# Substitutions in a nanobody against a DUF7768 domain-containing protein

Target, a DUF7768 domain-containing protein from the Patescibacteria group: MSKIVFTAFARENFYLREYITKFVLEKNHTPLSAFMMFSYFLMDSIERQRLIEANNSLVKISDEVWVFGKISPGVAEEIALAKSLSLKVKYFSIVALNDISSEIRFEETEICENLER

Starting nanobody: EVQLVESGGGLVQPGGSLRLSCAASGVDFSGASAGWFRQAPGKGREFVATHVGVDGDERTNYADSVKGRFTISRDNAGNSVYLQMNSLRAEDTAVYYCLFFLIDNGRKVRVSTYWGQGTQVTVSS

Co-folded model of the target and the binder:
């Protein structure tokens, strides 16, 4: 069953947005990527709070959140929101192939989480 | 072993104020990120406020419905988080939960999340 997957990654990894989008598509899901929707122009010309609110709206309509690479404060906020909505959160490390290959891969990372209720 | 204890809830009239506290014990929360979430009867859990610290960067964020009225803060040790709630309204009635989470961006990313048991806030009209 195809799911809507919010892709969460730090702005420093903006250059990977298409690779991440491709990865989600190859897993037979529908990616939602703020960095594919909001250009650099918008990020510099719209109040930050308005972009955060729009971004949060995308998380809220998603079935899962997939996190790629190191966690920035913005990504941490997205994880917190996803957890509050009981969305499944998956974590991926970014694997760059060396030598002559330009292939970028993503590998799911097992993370221990402690939940108390 | 790990415990998060919320306090400061109660019954208050519209326009009043409350200060919620969340104390963490059983693990070192130095550098942890913290937040407040709430759940009204019959509704899903809702974001209220976060104070995020990652790799020396800190920022706060608030839900639109509480901006200007609520303030999140932490003590110096980072083991307690507070929510100052002013100009309370009937729609703020909910169980409020604190969240602590630790983010380790080392070679492997590690995330640990902890939730409190909740404290009831009731704004009667």
């Amino acid at each position: 069953m195809s799911k809507i997957v919010f892709t969460a990654f730090a702005r420093e990894n903006f250059y990977l947005r298409e690779y991440i989008t491709k990865f989600v598509l190859e897993k037979n899901h529908t990616p939602l990527s703020a960095f594919m929707m909001f250009s650099y122009f918008l990020m510099d010309s719209i109040e930050r709070q308005r972009l955060i609110e729009a971004n949060n709206s995308l998380v809220k309509i998603s079935d899962e959140v997939w996190v790629f690479g190191k966690i920035s404060p913005g990504v941490a906020e997205e994880i917190a929101l996803a957890k509050s909505l009981s969305l499944k959160v998956k974590y991926f490390s970014i694997v760059a192939l060396n030598d002559i290959s330009s292939e970028i891969r993503f590998e799911e990372t097992e993370i221990c989480e402690n939940l108390e209720r | 072993e790990v415990q998060l204890v919320e306090s400061g809830g109660g019954l208050v009239q519209p326009g009043g104020s409350l200060r919620l506290s969340c104390a963490a014990s059983g693990v070192d929360f130095s550098g942890a990120s913290a937040g407040w979430f709430r759940q009204a009867p019959g509704k899903g859990r809702e974001f209220v406020a976060t104070h995020v610290g990652v790799d020396g960067d800190e920022r706060t964020n608030y839900a639109d419905s509480v901006k200007g009225r609520f303030t999140i803060s932490r003590d110096n040790a980072g083991n307690s988080v507070y929510l100052q709630m002013n100009s309370l309204r009937a729609e703020d009635t909910a169980v409020y939960y604190c969240l602590f989470f630790l983010i380790d961006n080392g070679r492997k990313v590690r995330v640990s999340t902890y939730w409190g048991q909740g404290t009831q806030v009731t704004v009667s009209s």

The site centered on the target's helical stretch from Pro73 to Ser84 and the loop before it. The nanobody's CDR2 covered Pro73 and Glu77, CDR3 reached Lys70, Ile71, Ala76 and Ala80, and framework residues rested against Ser84. Numbering is sequential along each chain rather than by an antibody convention.

All structures and outcomes here were computed, and none was confirmed by experiment. Each design was made from the best one so far, the incumbent, and compared with it.

## Design 1: Gly53Ser and Thr113Asp

Gly53Ser in CDR2 and Thr113Asp in CDR3 gave a predicted gain and formed the new incumbent. Thr113 had only grazed the target's Asn114 and Leu115, whereas Asp113 made a salt bridge with the target's Lys83. Position 53 had no stable contact before or after, and the binder's Tyr114 lost its hydrogen bond to Asn114. The charge pair is the likeliest explanation, although neither substitution was tested alone.

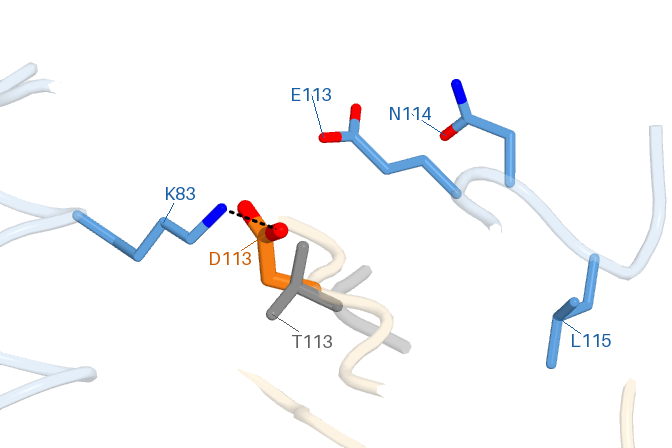
Thr113Asp, with the old side chain in gray, the new in orange, and target Lys83, Glu113, Asn114 and Leu115 in blue. The close-ups each come from a single predicted structure, whose polar contacts are dashed; a bond that most other predictions lack is treated as absent in the text.

## Design 2: Val52Ile and Val54Tyr

Val52Ile and Val54Tyr, both in CDR2, were strongly disfavored by the calculation. Val52 had sat against the target's Pro73, Ala76 and Glu77, and Val54 against Pro73. The variant could not be placed reliably, so its contacts were unknown. Both replacements were larger and may have crowded the rigid proline.

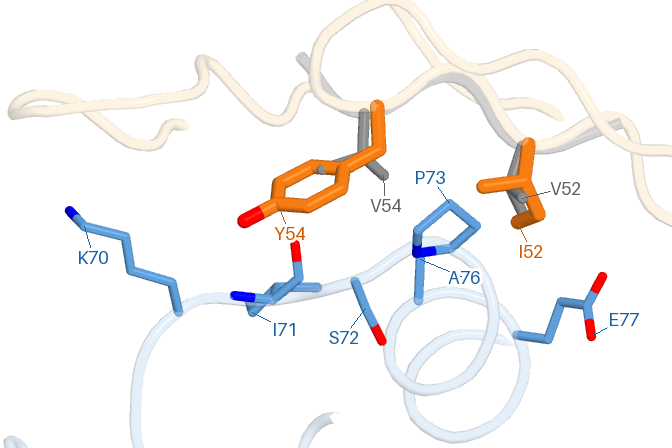
Val52Ile and Val54Tyr overlaid on the earlier pose, near target Pro73, Ala76 and Glu77.

## Design 3: Gly106Lys and Tyr114Gln

The CDR3 substitutions Gly106Lys and Tyr114Gln brought a large predicted loss, with no trustworthy pose. Gly106 had made a backbone hydrogen bond to the target's Lys70, while Tyr114 had no lasting contact. Glycine permits backbone angles that other residues resist, so replacing it may have distorted the loop.

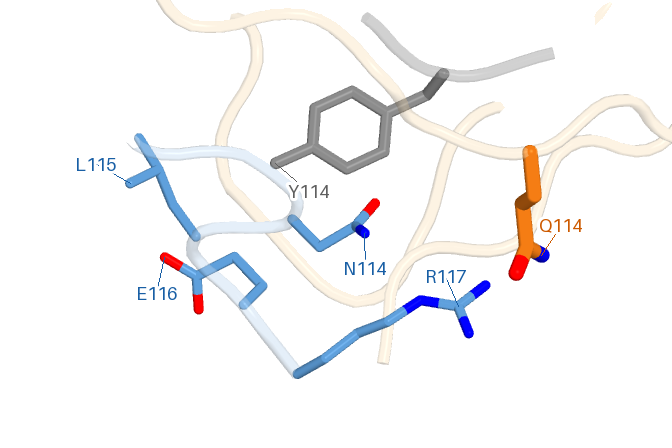
Tyr114Gln overlaid on the earlier pose, beside target residues Asn114 to Arg117.

## Design 4: Val109Asp and Ser112Ala

The calculation heavily disfavored Val109Asp with Ser112Ala, both in CDR3, and left the binding mode unresolved. Val109 had leaned on the target's Ile71, while Ser112 had no regular partner. Burying a carboxylate against a hydrocarbon side chain is costly, making Asp109 the likelier cause.

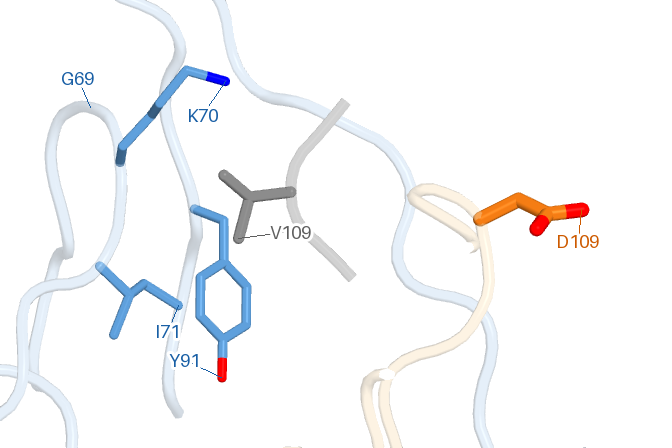
Val109Asp overlaid on the earlier pose, near target Lys70, Ile71 and Tyr91.

## Design 5: Asn105Tyr and Gly106Ser

Asn105Tyr and Gly106Ser in CDR3 produced a steep predicted loss. Asn105 had nestled against the target's Lys70 and Ile71, hydrogen bonding to the Ile71 backbone, and the backbones of both binder residues had bonded to Lys70. No convincing pose remained. A bulky ring beside a less flexible backbone plausibly disturbed this arrangement.

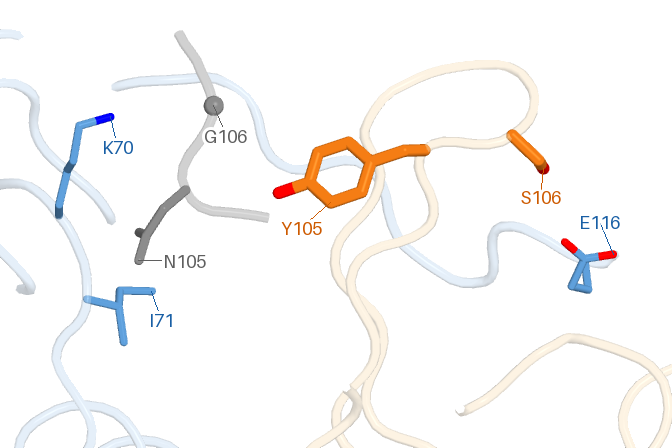
Asn105Tyr and Gly106Ser overlaid on the earlier pose, near target Lys70, Ile71 and Glu116.

## Design 6: Thr50Arg and Val52Phe

Thr50Arg and Val52Phe in CDR2 were sharply disfavored, and the complex became uncertain. Thr50 had just brushed the target's Glu77 and Ala80, while Val52 lay on the same helix. Arginine could in principle pair with Glu77, but there may have been too little room for these much larger side chains.

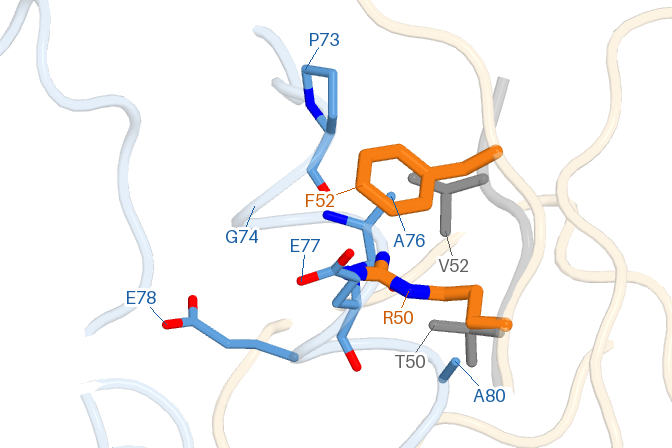
Thr50Arg and Val52Phe overlaid on the earlier pose, near target Pro73, Ala76, Glu77 and Ala80.

## Design 7: Val111Ala and Tyr114Ile

Val111Ala and Tyr114Ile in CDR3 left the prediction essentially unchanged, and the incumbent stayed. Val111 had touched the target's Tyr91, but the shorter alanine kept no consistent contact. Ile114 grazed the target's Pro73, where Tyr114 had lacked a stable partner. Because the binder adopted a different pose, the tie did not show that Val111 was dispensable in the original one.

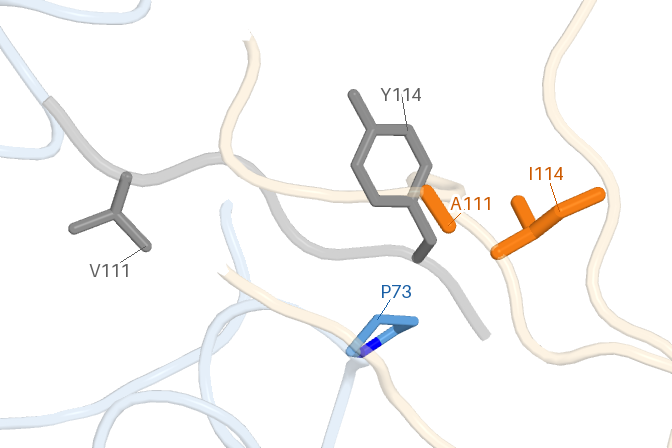
Val111Ala and Tyr114Ile near target Pro73, with the old binder overlaid on the new pose.

## Design 8: Arg59Phe and Tyr114Leu

Pairing Arg59Phe in CDR2 with Tyr114Leu in CDR3 caused a large predicted loss and no dependable placement. Arg59 had lain against the target's Pro73 and formed a salt bridge with Glu77, despite the like charge of the target's Arg48 nearby. Phenylalanine could not supply that bridge, which probably mattered more than replacing the unengaged Tyr114.

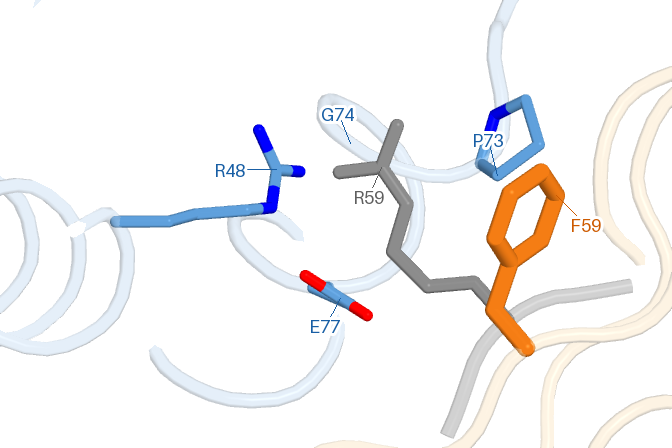
Arg59Phe overlaid on the earlier pose, near target Arg48, Pro73 and Glu77.

## Design 9: Asn105His and Asp113Gln

The calculation strongly disfavored the CDR3 pair Asn105His and Asp113Gln, yielding no credible pose. Neutral glutamine could not reproduce Asp113's salt bridge with the target's Lys83. Histidine, though polar, may not have matched asparagine's fit against the target's Ile71 backbone. Either could have accounted for the loss.

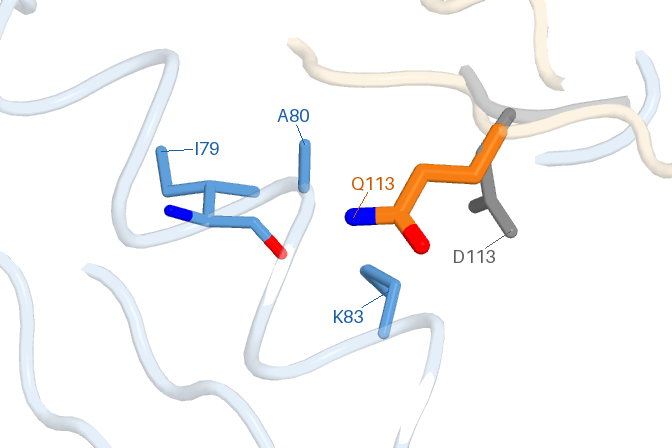
Asp113Gln overlaid on the earlier pose, near target Ile79, Ala80 and Lys83.

## Design 10: Arg59Lys and Tyr114Asp

A major predicted loss followed Arg59Lys in CDR2 and Tyr114Asp in CDR3, and the pose was undetermined. Lysine kept the charge but lacked arginine's broad guanidinium group, which may have better suited the target's Glu77 and Pro73. The added negative charge at binder position 114 could also have contributed.

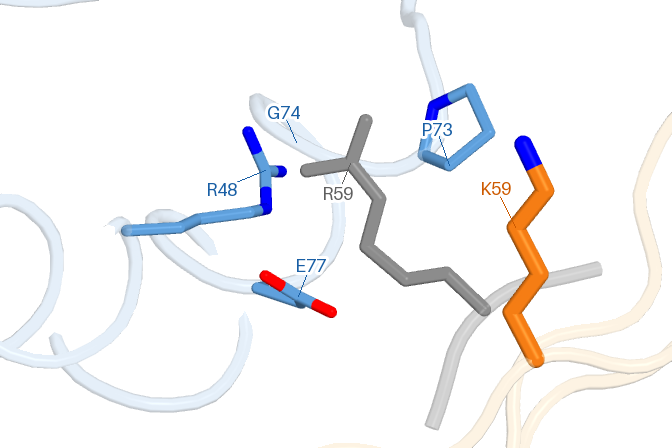
Arg59Lys overlaid on the earlier pose, near target Arg48, Pro73 and Glu77.

## Design 11: Thr50Asn and Val54Arg

Thr50Asn with Val54Arg, both in CDR2, was heavily disfavored and could not be positioned with confidence. Thr50 had made only glancing contact, but Val54 had offered the target's Pro73 a compact nonpolar surface. Long, charged arginine was probably a poor substitute.

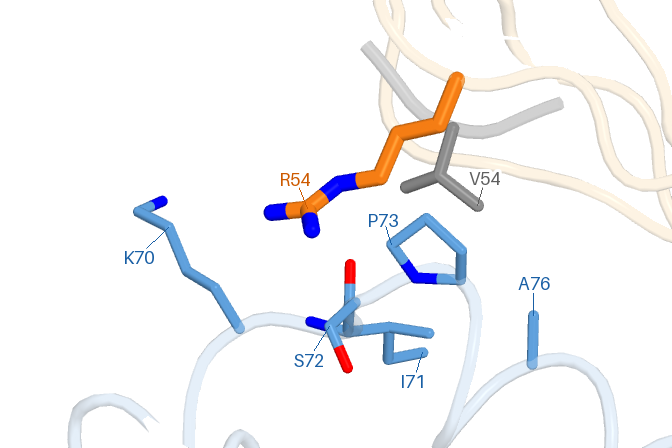
Val54Arg overlaid on the earlier pose, beside target Ser72, Pro73 and Ala76.

## Design 12: Val52Leu and Phe101Asn

Val52Leu in CDR2 and Phe101Asn in CDR3 led to a large predicted loss, without a reliable pose. Phe101 had covered the target's Ala76 and Ala80, whose methyl groups offer an amide no hydrogen bonds. Leucine, like the earlier replacements for Val52, may also have been too bulky beside Ala76.

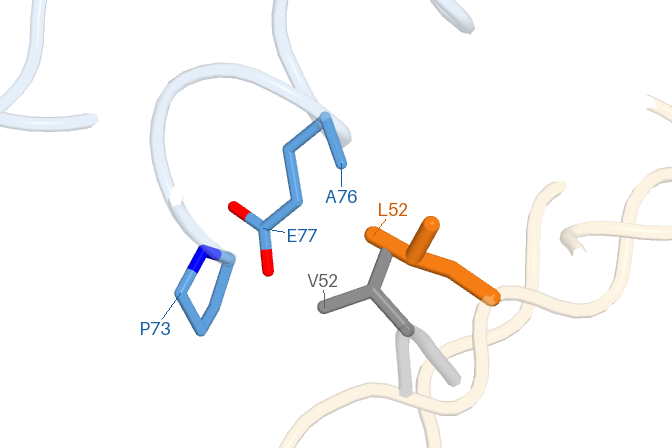
Val52Leu with target Pro73, Ala76 and Glu77.

## Design 13: Phe101Ile and Asp113Arg

Phe101Ile and Asp113Arg in CDR3 were strongly disfavored by the calculation, leaving the docking uncertain. Arginine put a positive charge where aspartate had paired with the target's Lys83, so repulsion was a plausible cause. Isoleucine stayed hydrophobic, but its branching near the backbone may have fitted poorly over the target's alanines.

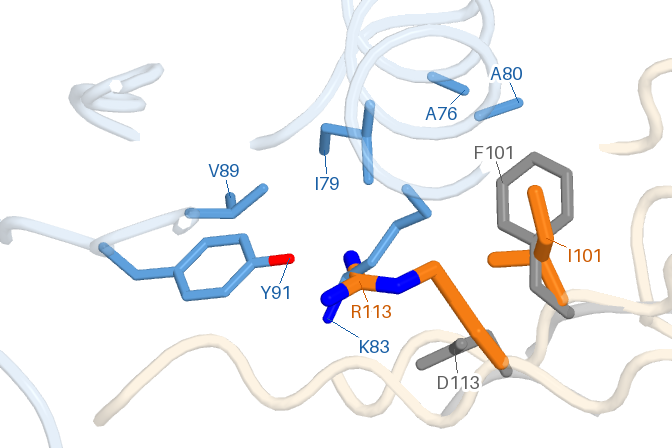
Phe101Ile and Asp113Arg overlaid on the earlier pose, near target Ala76, Ile79, Ala80 and Lys83.

## Design 14: Val54Leu and Ser112Thr

Val54Leu in CDR2 and Ser112Thr in CDR3 gave a severe predicted loss and no well-defined complex. Val54 had touched the target's Pro73, while Ser112 had no persistent contact. Crowding at Pro73 would fit all the replacements for Val54, but the contacts did not explain so large a loss from such mild changes.

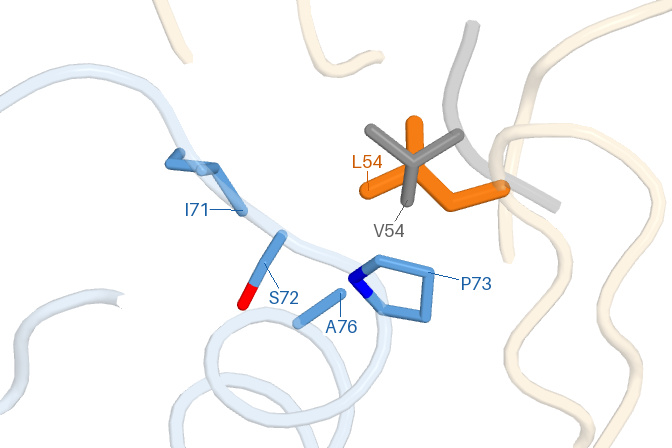
Val54Leu with target Ile71, Ser72, Pro73 and Ala76.

## Design 15: Gly26Leu and Arg59Gly

The calculation sharply disfavored Gly26Leu in CDR1 with Arg59Gly in CDR2, and no pose was reliable. Gly26 had not engaged the target. Glycine at 59 removed the side chain that had paired with the target's Glu77. This loss, with Tyr114 intact, strengthened the inference that Arg59 mattered.

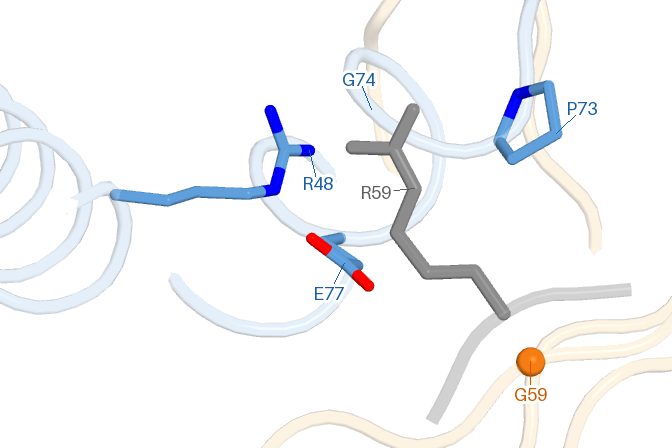
Arg59Gly overlaid on the earlier pose, near target Arg48, Pro73 and Glu77.

## Design 16: Gly31Asp and Phe101Met

Gly31Asp in CDR1 and Phe101Met in CDR3 brought a large predicted gain and became the incumbent. Met101 kept phenylalanine's contacts with the target's Ala76 and Ala80 and also reached Ile79, which the binder's Val111 now touched too. Flexible, unbranched methionine may have followed this nonpolar surface better than phenylalanine, isoleucine or asparagine. Position 31 had no stable contact either way, but an indirect contribution could not be excluded.

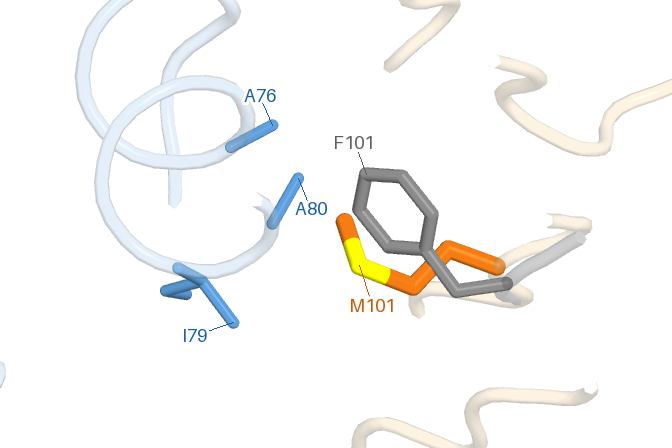
Phe101Met with target Ala76, Ile79 and Ala80.

## The best design and what the predictions favored

Design 16 was the best overall, carrying Gly31Asp, Gly53Ser, Phe101Met and Thr113Asp. It represented a large predicted gain over the start, with a moderately confident interface.

Final nanobody: EVQLVESGGGLVQPGGSLRLSCAASGVDFSDASAGWFRQAPGKGREFVATHVSVDGDERTNYADSVKGRFTISRDNAGNSVYLQMNSLRAEDTAVYYCLFMLIDNGRKVRVSDYWGQGTQVTVSS

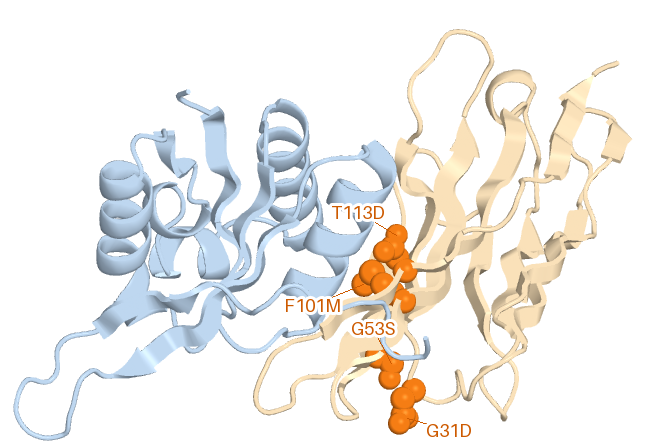
The final complex, with the target in pale blue, the binder in pale orange and the changed side chains as orange spheres.

Because substitutions came in pairs, each positional preference remained an inference. The predictions favored a nonpolar center, with flexible Met101 over the target's Ala76, Ile79 and Ala80, compact Val52 and Val54 at Pro73, and Val109 at Ile71. Around it they favored complementary charges, Arg59 for the target's Glu77 and Asp113 for its Lys83, with small Asn105 and Gly106 beside the target's Lys70 and Ile71. The binder's Phe37, Leu99, Ile103 and Trp115 also packed against the target but were never varied.

The predictions argued against enlarging binder positions 52, 54, 105 or 106, putting polar groups at 101 or 109, removing or reversing the charge at 113, and replacing Arg59, even with lysine.